The binder covers a largely helical face of EspC, an excreted virulence factor from Micromonosporaceae. Leucines, isoleucines and aromatic rings make up much of this surface, with acidic side chains toward one end, and the 67-residue minibinder lays two helices across it.

Target sequence: MPGDNEEIRVVLSAFEAEARKWTDLADLMLALRNKSSALGLNPTAFFCGNPGTALALSGAYDGIFDLVNTLLTDAEAEFDQIAGALLIARDLYDGTDRTSASSFVKIYGE

Starting binder: MELKKAIEFLEVAAEALKAFSDSIDDGPDSSKPTGKDRGGRLDRLRKDVKKLEKRLATFIKLLKKAL

Computed backbone of the complex, before any changes:
Amino acid sequence: MPGDNEEIRVVLSAFEAEARKWTDLADLMLALRNKSSALGLNPTAFFCGNPGTALALSGAYDGIFDLVNTLLTDAEAEFDQIAGALLIARDLYDGTDRTSASSFVKIYGE
Amino acid sequence: MELKKAIEFLEVAAEALKAFSDSIDDGPDSSKPTGKDRGGRLDRLRKDVKKLEKRLATFIKLLKKAL
């Protein structure tokens, strides 16, 4: 029936649009990580005439540098997994198990 | 002039924090209704964002004292 095909196409498009949103976020995380990975600094970058202050600044910078790079890497992976789960739900809906896909969308999109 | 790189890095960190804030606000509502385990996929990221905020504040304070 034509109305059923249009409804199915709308649902499939909604899955694809949401997955694209998360994929775009993952791409942003990767782009930010590529920038941040090039911005490491040697301890001499913080020389200010006080060796204790320079060491404290260098240590704090290294800690933030590691945290930012780890966070962006983990965020990229997590956001890609969310996108992947949405595409799996789309494929289930497009197949014969529309009840399972509808339950997933209701839980995810609530 | 090495401080130019530190400023660039802080700008990347700020952009990352903004992206996370926007993502959490626009994220799936399914993380809330029933499943404490469903929220677990983002809990580590949320903790790391809070840790980053604290470490940035500390670093900025140290940098101001050095200048």

The structures here are computed rather than measured, and each effect on binding is a judgment drawn from how a prediction rates the interface. Every candidate is built on the best design so far, the parent, and compared with it.

With R38H + L45Y, the binder is predicted to bind the target far less readily. Both swaps are in its second helix. His38 reaches target Ile82, where arginine had no steady partner, while Tyr45 keeps leucine's contacts with target Asp74 and Glu78 but loses Ala75. These modest changes hardly explain so large a drop.

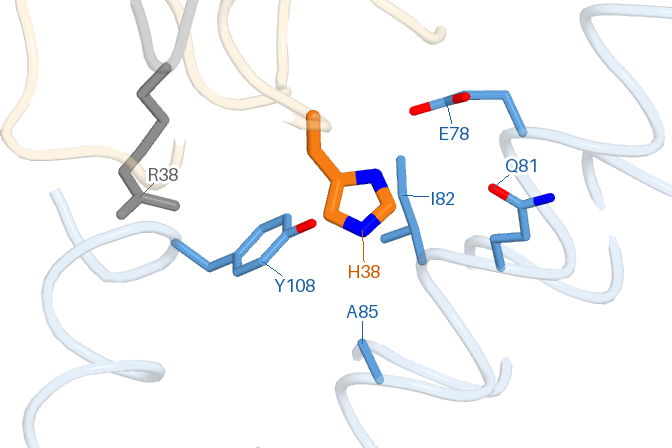
R38H near target Glu78, Ile82 and Tyr108, with the old binder laid onto the new pose, the old side chain gray, the new one orange and target residues blue. These views use one predicted model apiece and draw its polar contacts as dashes; only those that persist from model to model count as bonds in the text.

F9G + D48S is predicted to weaken binding severely. The parent's Phe9, in the first helix, nestles among target Leu39, Tyr61, Ile64, Phe65 and Val68, while its Asp48, in the second, lies against target Leu67 and Leu71. The candidate cannot be placed reliably. Glycine probably empties a hydrophobic pocket and loosens the helix too.

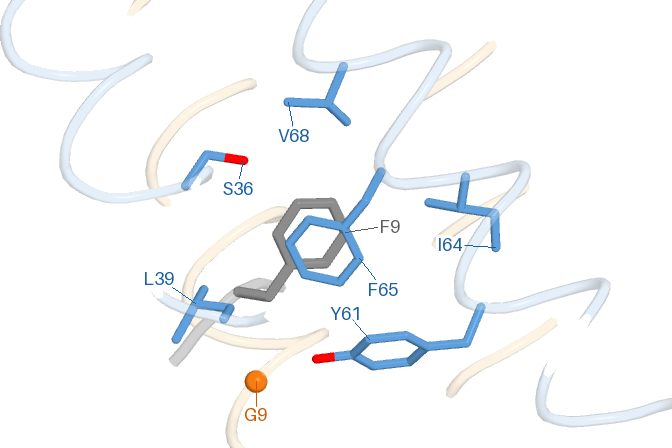
F9G among target Leu39, Tyr61, Ile64, Phe65 and Val68.

Introduce D29E + R44K and what you get is a steep decline in predicted binding, with no dependable docking. Neither the binder's loop residue Asp29 nor its second-helix Arg44 steadily touches the target, and both swaps conserve charge, so the contacts offer no explanation.

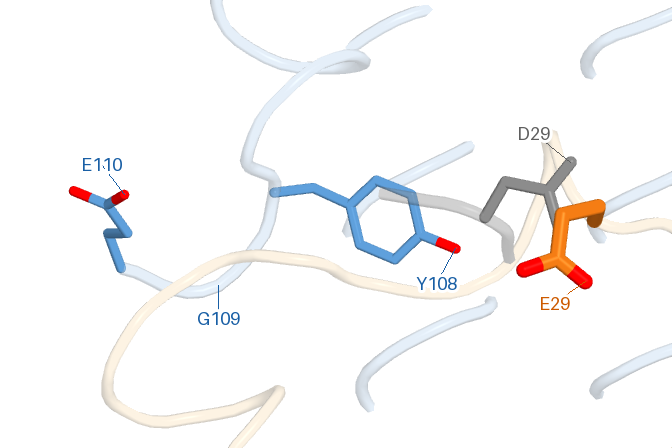
D29E with target Tyr108, Gly109 and Glu110.

Carrying L3P + F59L, the binder is expected to bind much less readily, and its position becomes uncertain. The parent's Leu3 only grazes target Phe46, but its Phe59, late in the second helix, sits among target Phe46, Leu57, Ala60, Tyr61 and Ile64. Leucine may underfill that site, and proline may disturb the start of the first helix.

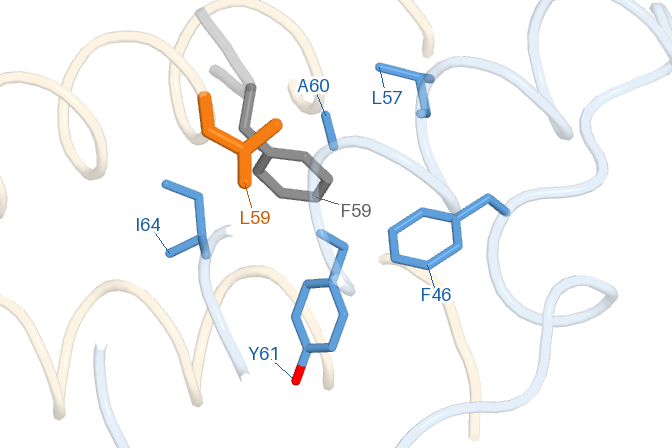
F59L among target Phe46, Leu57, Ala60, Tyr61 and Ile64.

In the modelling, S23A + D48S strengthens binding, and this candidate becomes the parent. Binder Ala23 rests on target Leu25 as serine did, but is less polar and better suited to a helix. Binder Ser48 only brushes target Leu67 and Leu71, yet removes a negative charge beside target Asp74, plausibly easing repulsion. The binder's Met1 also gains target Phe46, and its Glu2 makes a backbone hydrogen bond with target Ala45. Either swap could be responsible, though F9G now looks the likelier cause of the earlier collapse.

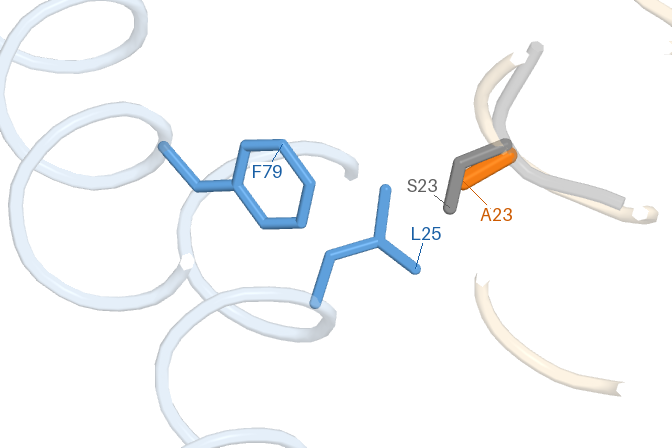
S23A with target Leu25 and Phe79.

Put R38H + L45Y on this parent and you get a decline in predicted binding. Binder His38 meets target Tyr108, where arginine skimmed Glu78. Binder Tyr45 hydrogen-bonds to the backbone of target Asp74 but again loses Ala75. An added hydrogen bond does not guarantee a better interface.

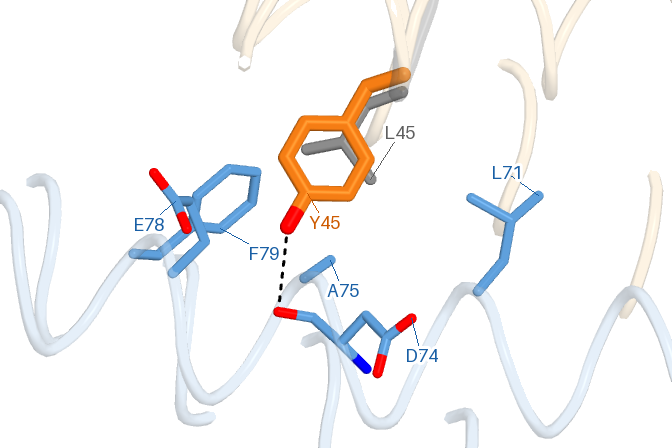
L45Y beside target Leu71, Asp74, Ala75 and Glu78.

With R38E + K51A, the modelled binder takes hold of the target less readily. Its Glu38 settles against target Ile82, while Ala51, also in the second helix, gives up most of lysine's contact with target Leu67. Lysine's long hydrocarbon stem may be useful packing there.

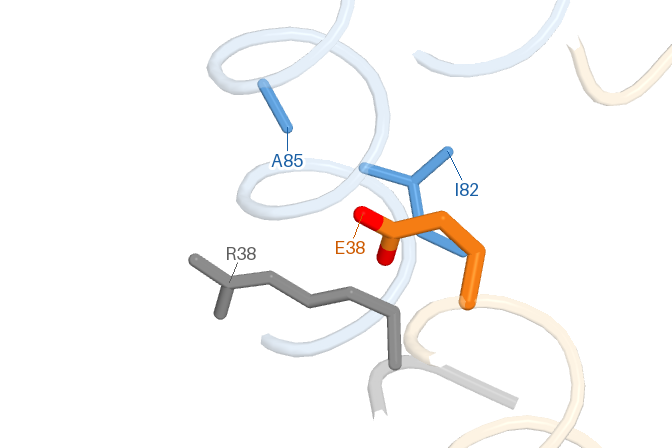
R38E near target Ile82 and Ala85, with the old binder laid onto the new pose.

R38E + L42I is predicted to leave binding essentially unchanged. Binder Glu38 now lies near the like charge of target Glu78, and position 42 in the same helix stays at the fringe of the interface, trading a faint touch on target Phe79 for Ile82. Since R38E is tolerated here, suspicion for the previous loss leans toward K51A.

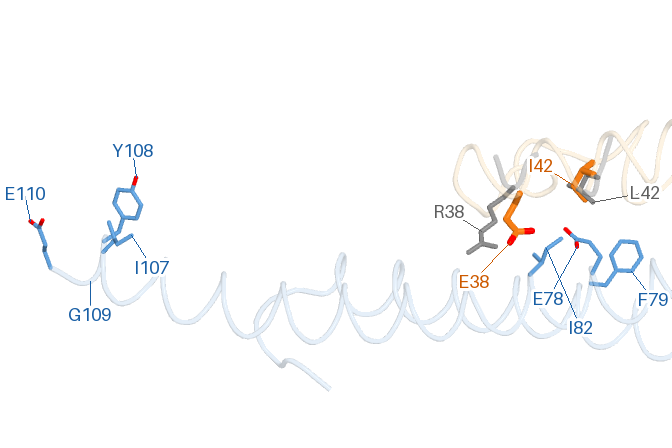
R38E + L42I near target Glu78, Phe79, Ile82 and Tyr108.

Introduce A16Y + P33M and predicted binding falls sharply, leaving no trustworthy arrangement of the pair. The parent's Ala16, in the first helix, lightly touches target Leu32 and Leu72, and its Pro33 skims target Gly109 and Glu110. Tyrosine may be too bulky for the gap, or losing proline may slacken the binder's loop.

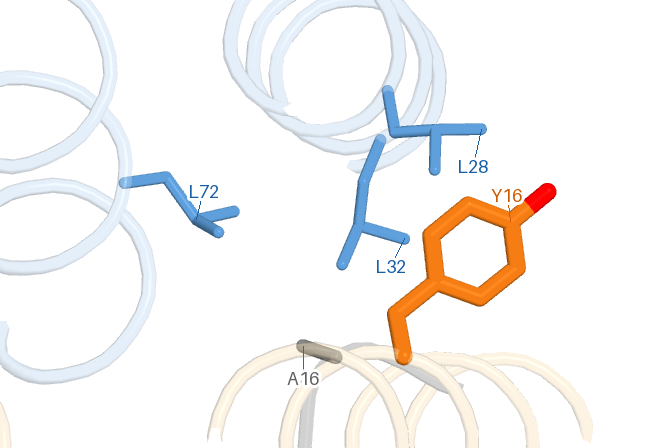
A16Y with target Leu28, Leu32 and Leu72.

Given F9L + L45Y, the binder is expected to bind about as before. Its Leu9 holds most of the phenylalanine's pocket but lets go of target Ser36 and Val68. This time binder Tyr45 keeps target Ala75, adds Leu71 and hydrogen-bonds to the Asp74 backbone, while binder Arg44 forms a salt bridge with target Glu78. The swaps may each be neutral, or may cancel.

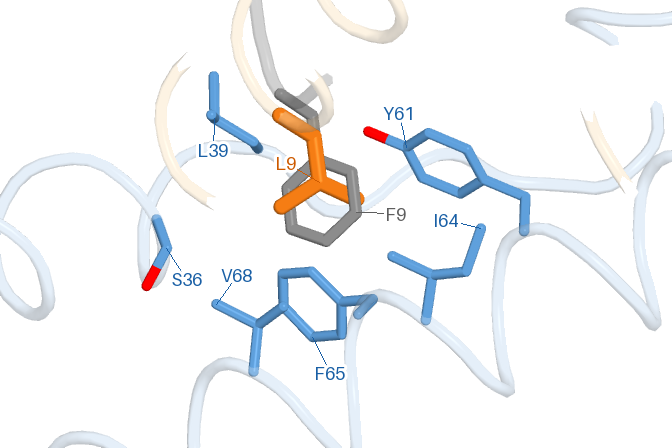
F9L among target Ser36, Leu39, Tyr61, Ile64, Phe65 and Val68.

By computation, L52F + F59H weakens binding greatly, and no convincing complex emerges. The parent's Leu52, in the second helix, fits against target Ile64, Leu67 and Val68, where phenylalanine could be crowded. At binder position 59, histidine brings a smaller, polar ring to a greasy site.

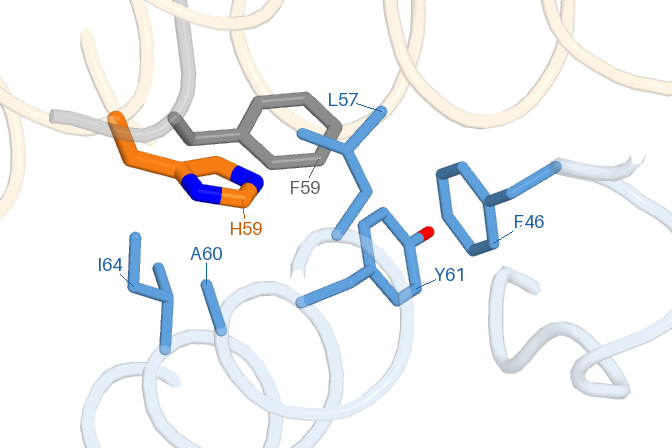
F59H among target Phe46, Leu57, Ala60, Tyr61 and Ile64.

Make F9M + V49D and you get no real shift in predicted binding. The binder's flexible Met9 reproduces the phenylalanine's contacts, suggesting that this pocket needs hydrophobic bulk more than a ring. In the second helix, binder Asp49 retains little of valine's contact with target Leu71.

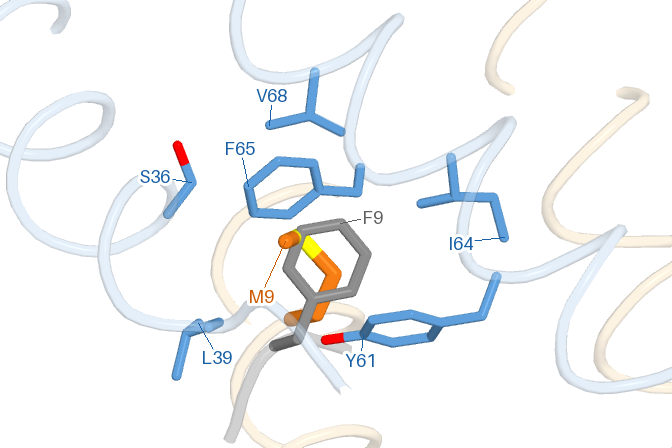
F9M among target Leu39, Tyr61, Ile64, Phe65 and Val68.

With K36R + F59L, the candidate is predicted to bind far less readily. Binder loop position 36 has no steady partner before or after. Binder Leu59 keeps target Tyr61 and Ile64 but loses Phe46, Leu57 and Ala60, and the binder's N-terminus drops its contact with target Phe46 and its hydrogen bond to Ala45. Losing the ring is the likely cause, although F59L is never tested alone.

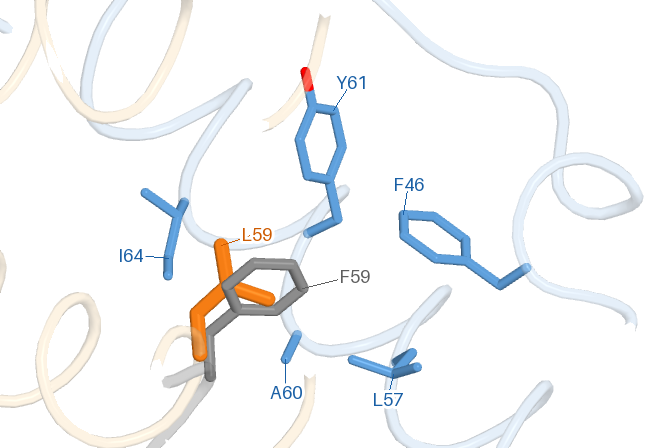
F59L with target Phe46, Leu57, Ala60, Tyr61 and Ile64.

I7Y + D26E is predicted to strengthen binding, so both swaps pass into the new parent. Neither first-helix position steadily contacts the target, before or after. Elsewhere, binder Leu56 takes over from binder Arg55 against target Ile64. Glutamate favors helices more than aspartate does, so the effect may be indirect, but the contacts do not account for it.

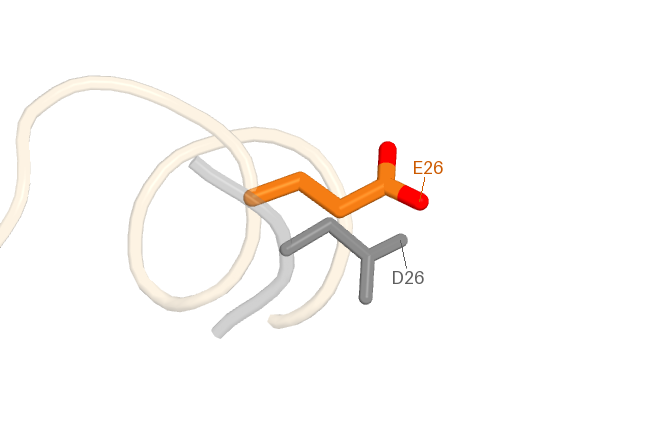
D26E, with no target residue close enough to be drawn.

Add A23Y + R38Q and modelled binding stays about level. Binder Tyr23 leans on target Leu25 just as alanine did. In this parent, Arg38 makes a salt bridge with target Glu78 and touches Ile82; glutamine instead lies against target Tyr108 and hydrogen-bonds to it, perhaps an even trade.

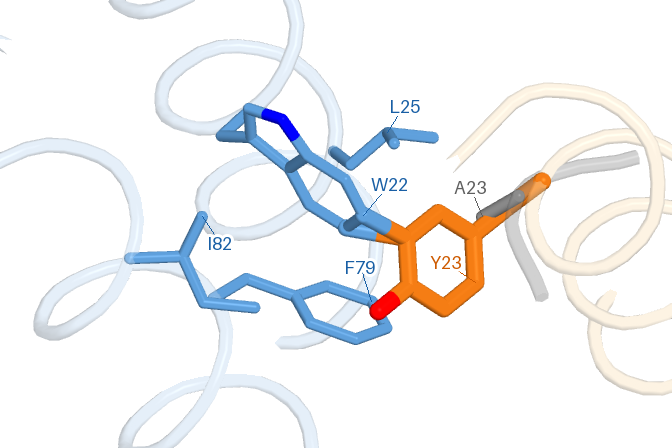
A23Y near target Trp22, Leu25, Phe79 and Ile82.

Bearing A6I + F9L, the binder is expected to bind more readily, and both swaps are kept. Its Ala6 scarcely reached target Leu41 and Tyr61, whereas Ile6 presses against target Phe46 and Tyr61. One turn along, binder Leu9 retains the pocket's hydrophobic partners, losing only target Ser36. The added bulk at position 6 is an appealing explanation, though the neighbors may work together.

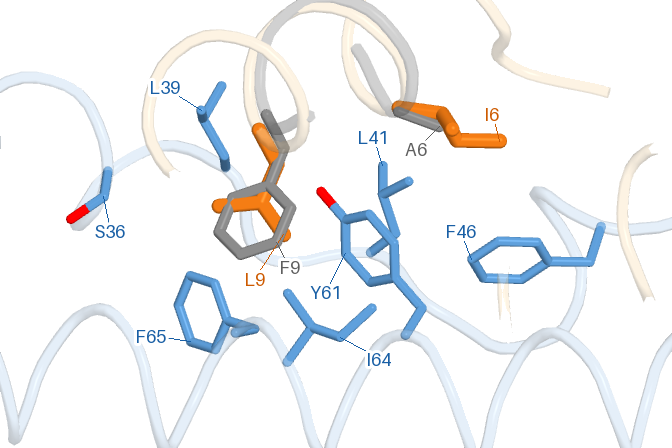
A6I + F9L among target Leu39, Leu41, Phe46, Tyr61, Ile64 and Phe65.

The best design therefore carries A6I + I7Y + F9L + S23A + D26E + D48S. It is predicted to bind far better than the start, with a confidently modelled interface.

Final binder: MELKKIYELLEVAAEALKAFSDAIDEGPDSSKPTGKDRGGRLDRLRKSVKKLEKRLATFIKLLKKAL

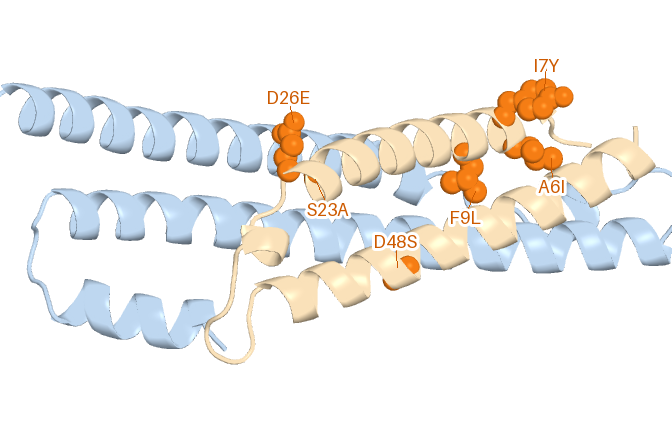
The whole final complex, with the target pale blue, the binder pale orange and side chains that differ from the start as orange spheres.

The predictions favor a binder that fills the hydrophobic patch around target Phe46, Tyr61 and Ile64 from both helices. On the binder, that means phenylalanine at 59, a sizeable nonpolar residue at 9 (leucine, methionine or phenylalanine), and isoleucine at 6 alongside Leu9. Binder Phe20, Leu45 and Leu52 extend the packing across target Leu67, Val68, Leu71, Ala75 and Phe79, helped by the stem of binder Lys51. Toward the acidic end, the favored design pairs its Arg41 with target Glu78, has an uncharged Ser48 in place of the aspartate near target Asp74, and rests its Ala23 on target Trp22 and Leu25. Binder position 38 appears forgiving, while its Tyr7 and Glu26 help as a pair for reasons unseen.

Because the swaps come in pairs, the cautions are inferences. The predictions argue most consistently against replacing binder Phe59 with something smaller or more polar, and more tentatively against glycine at 9, proline at 3, alanine at 51, or large rings at 16 and 52.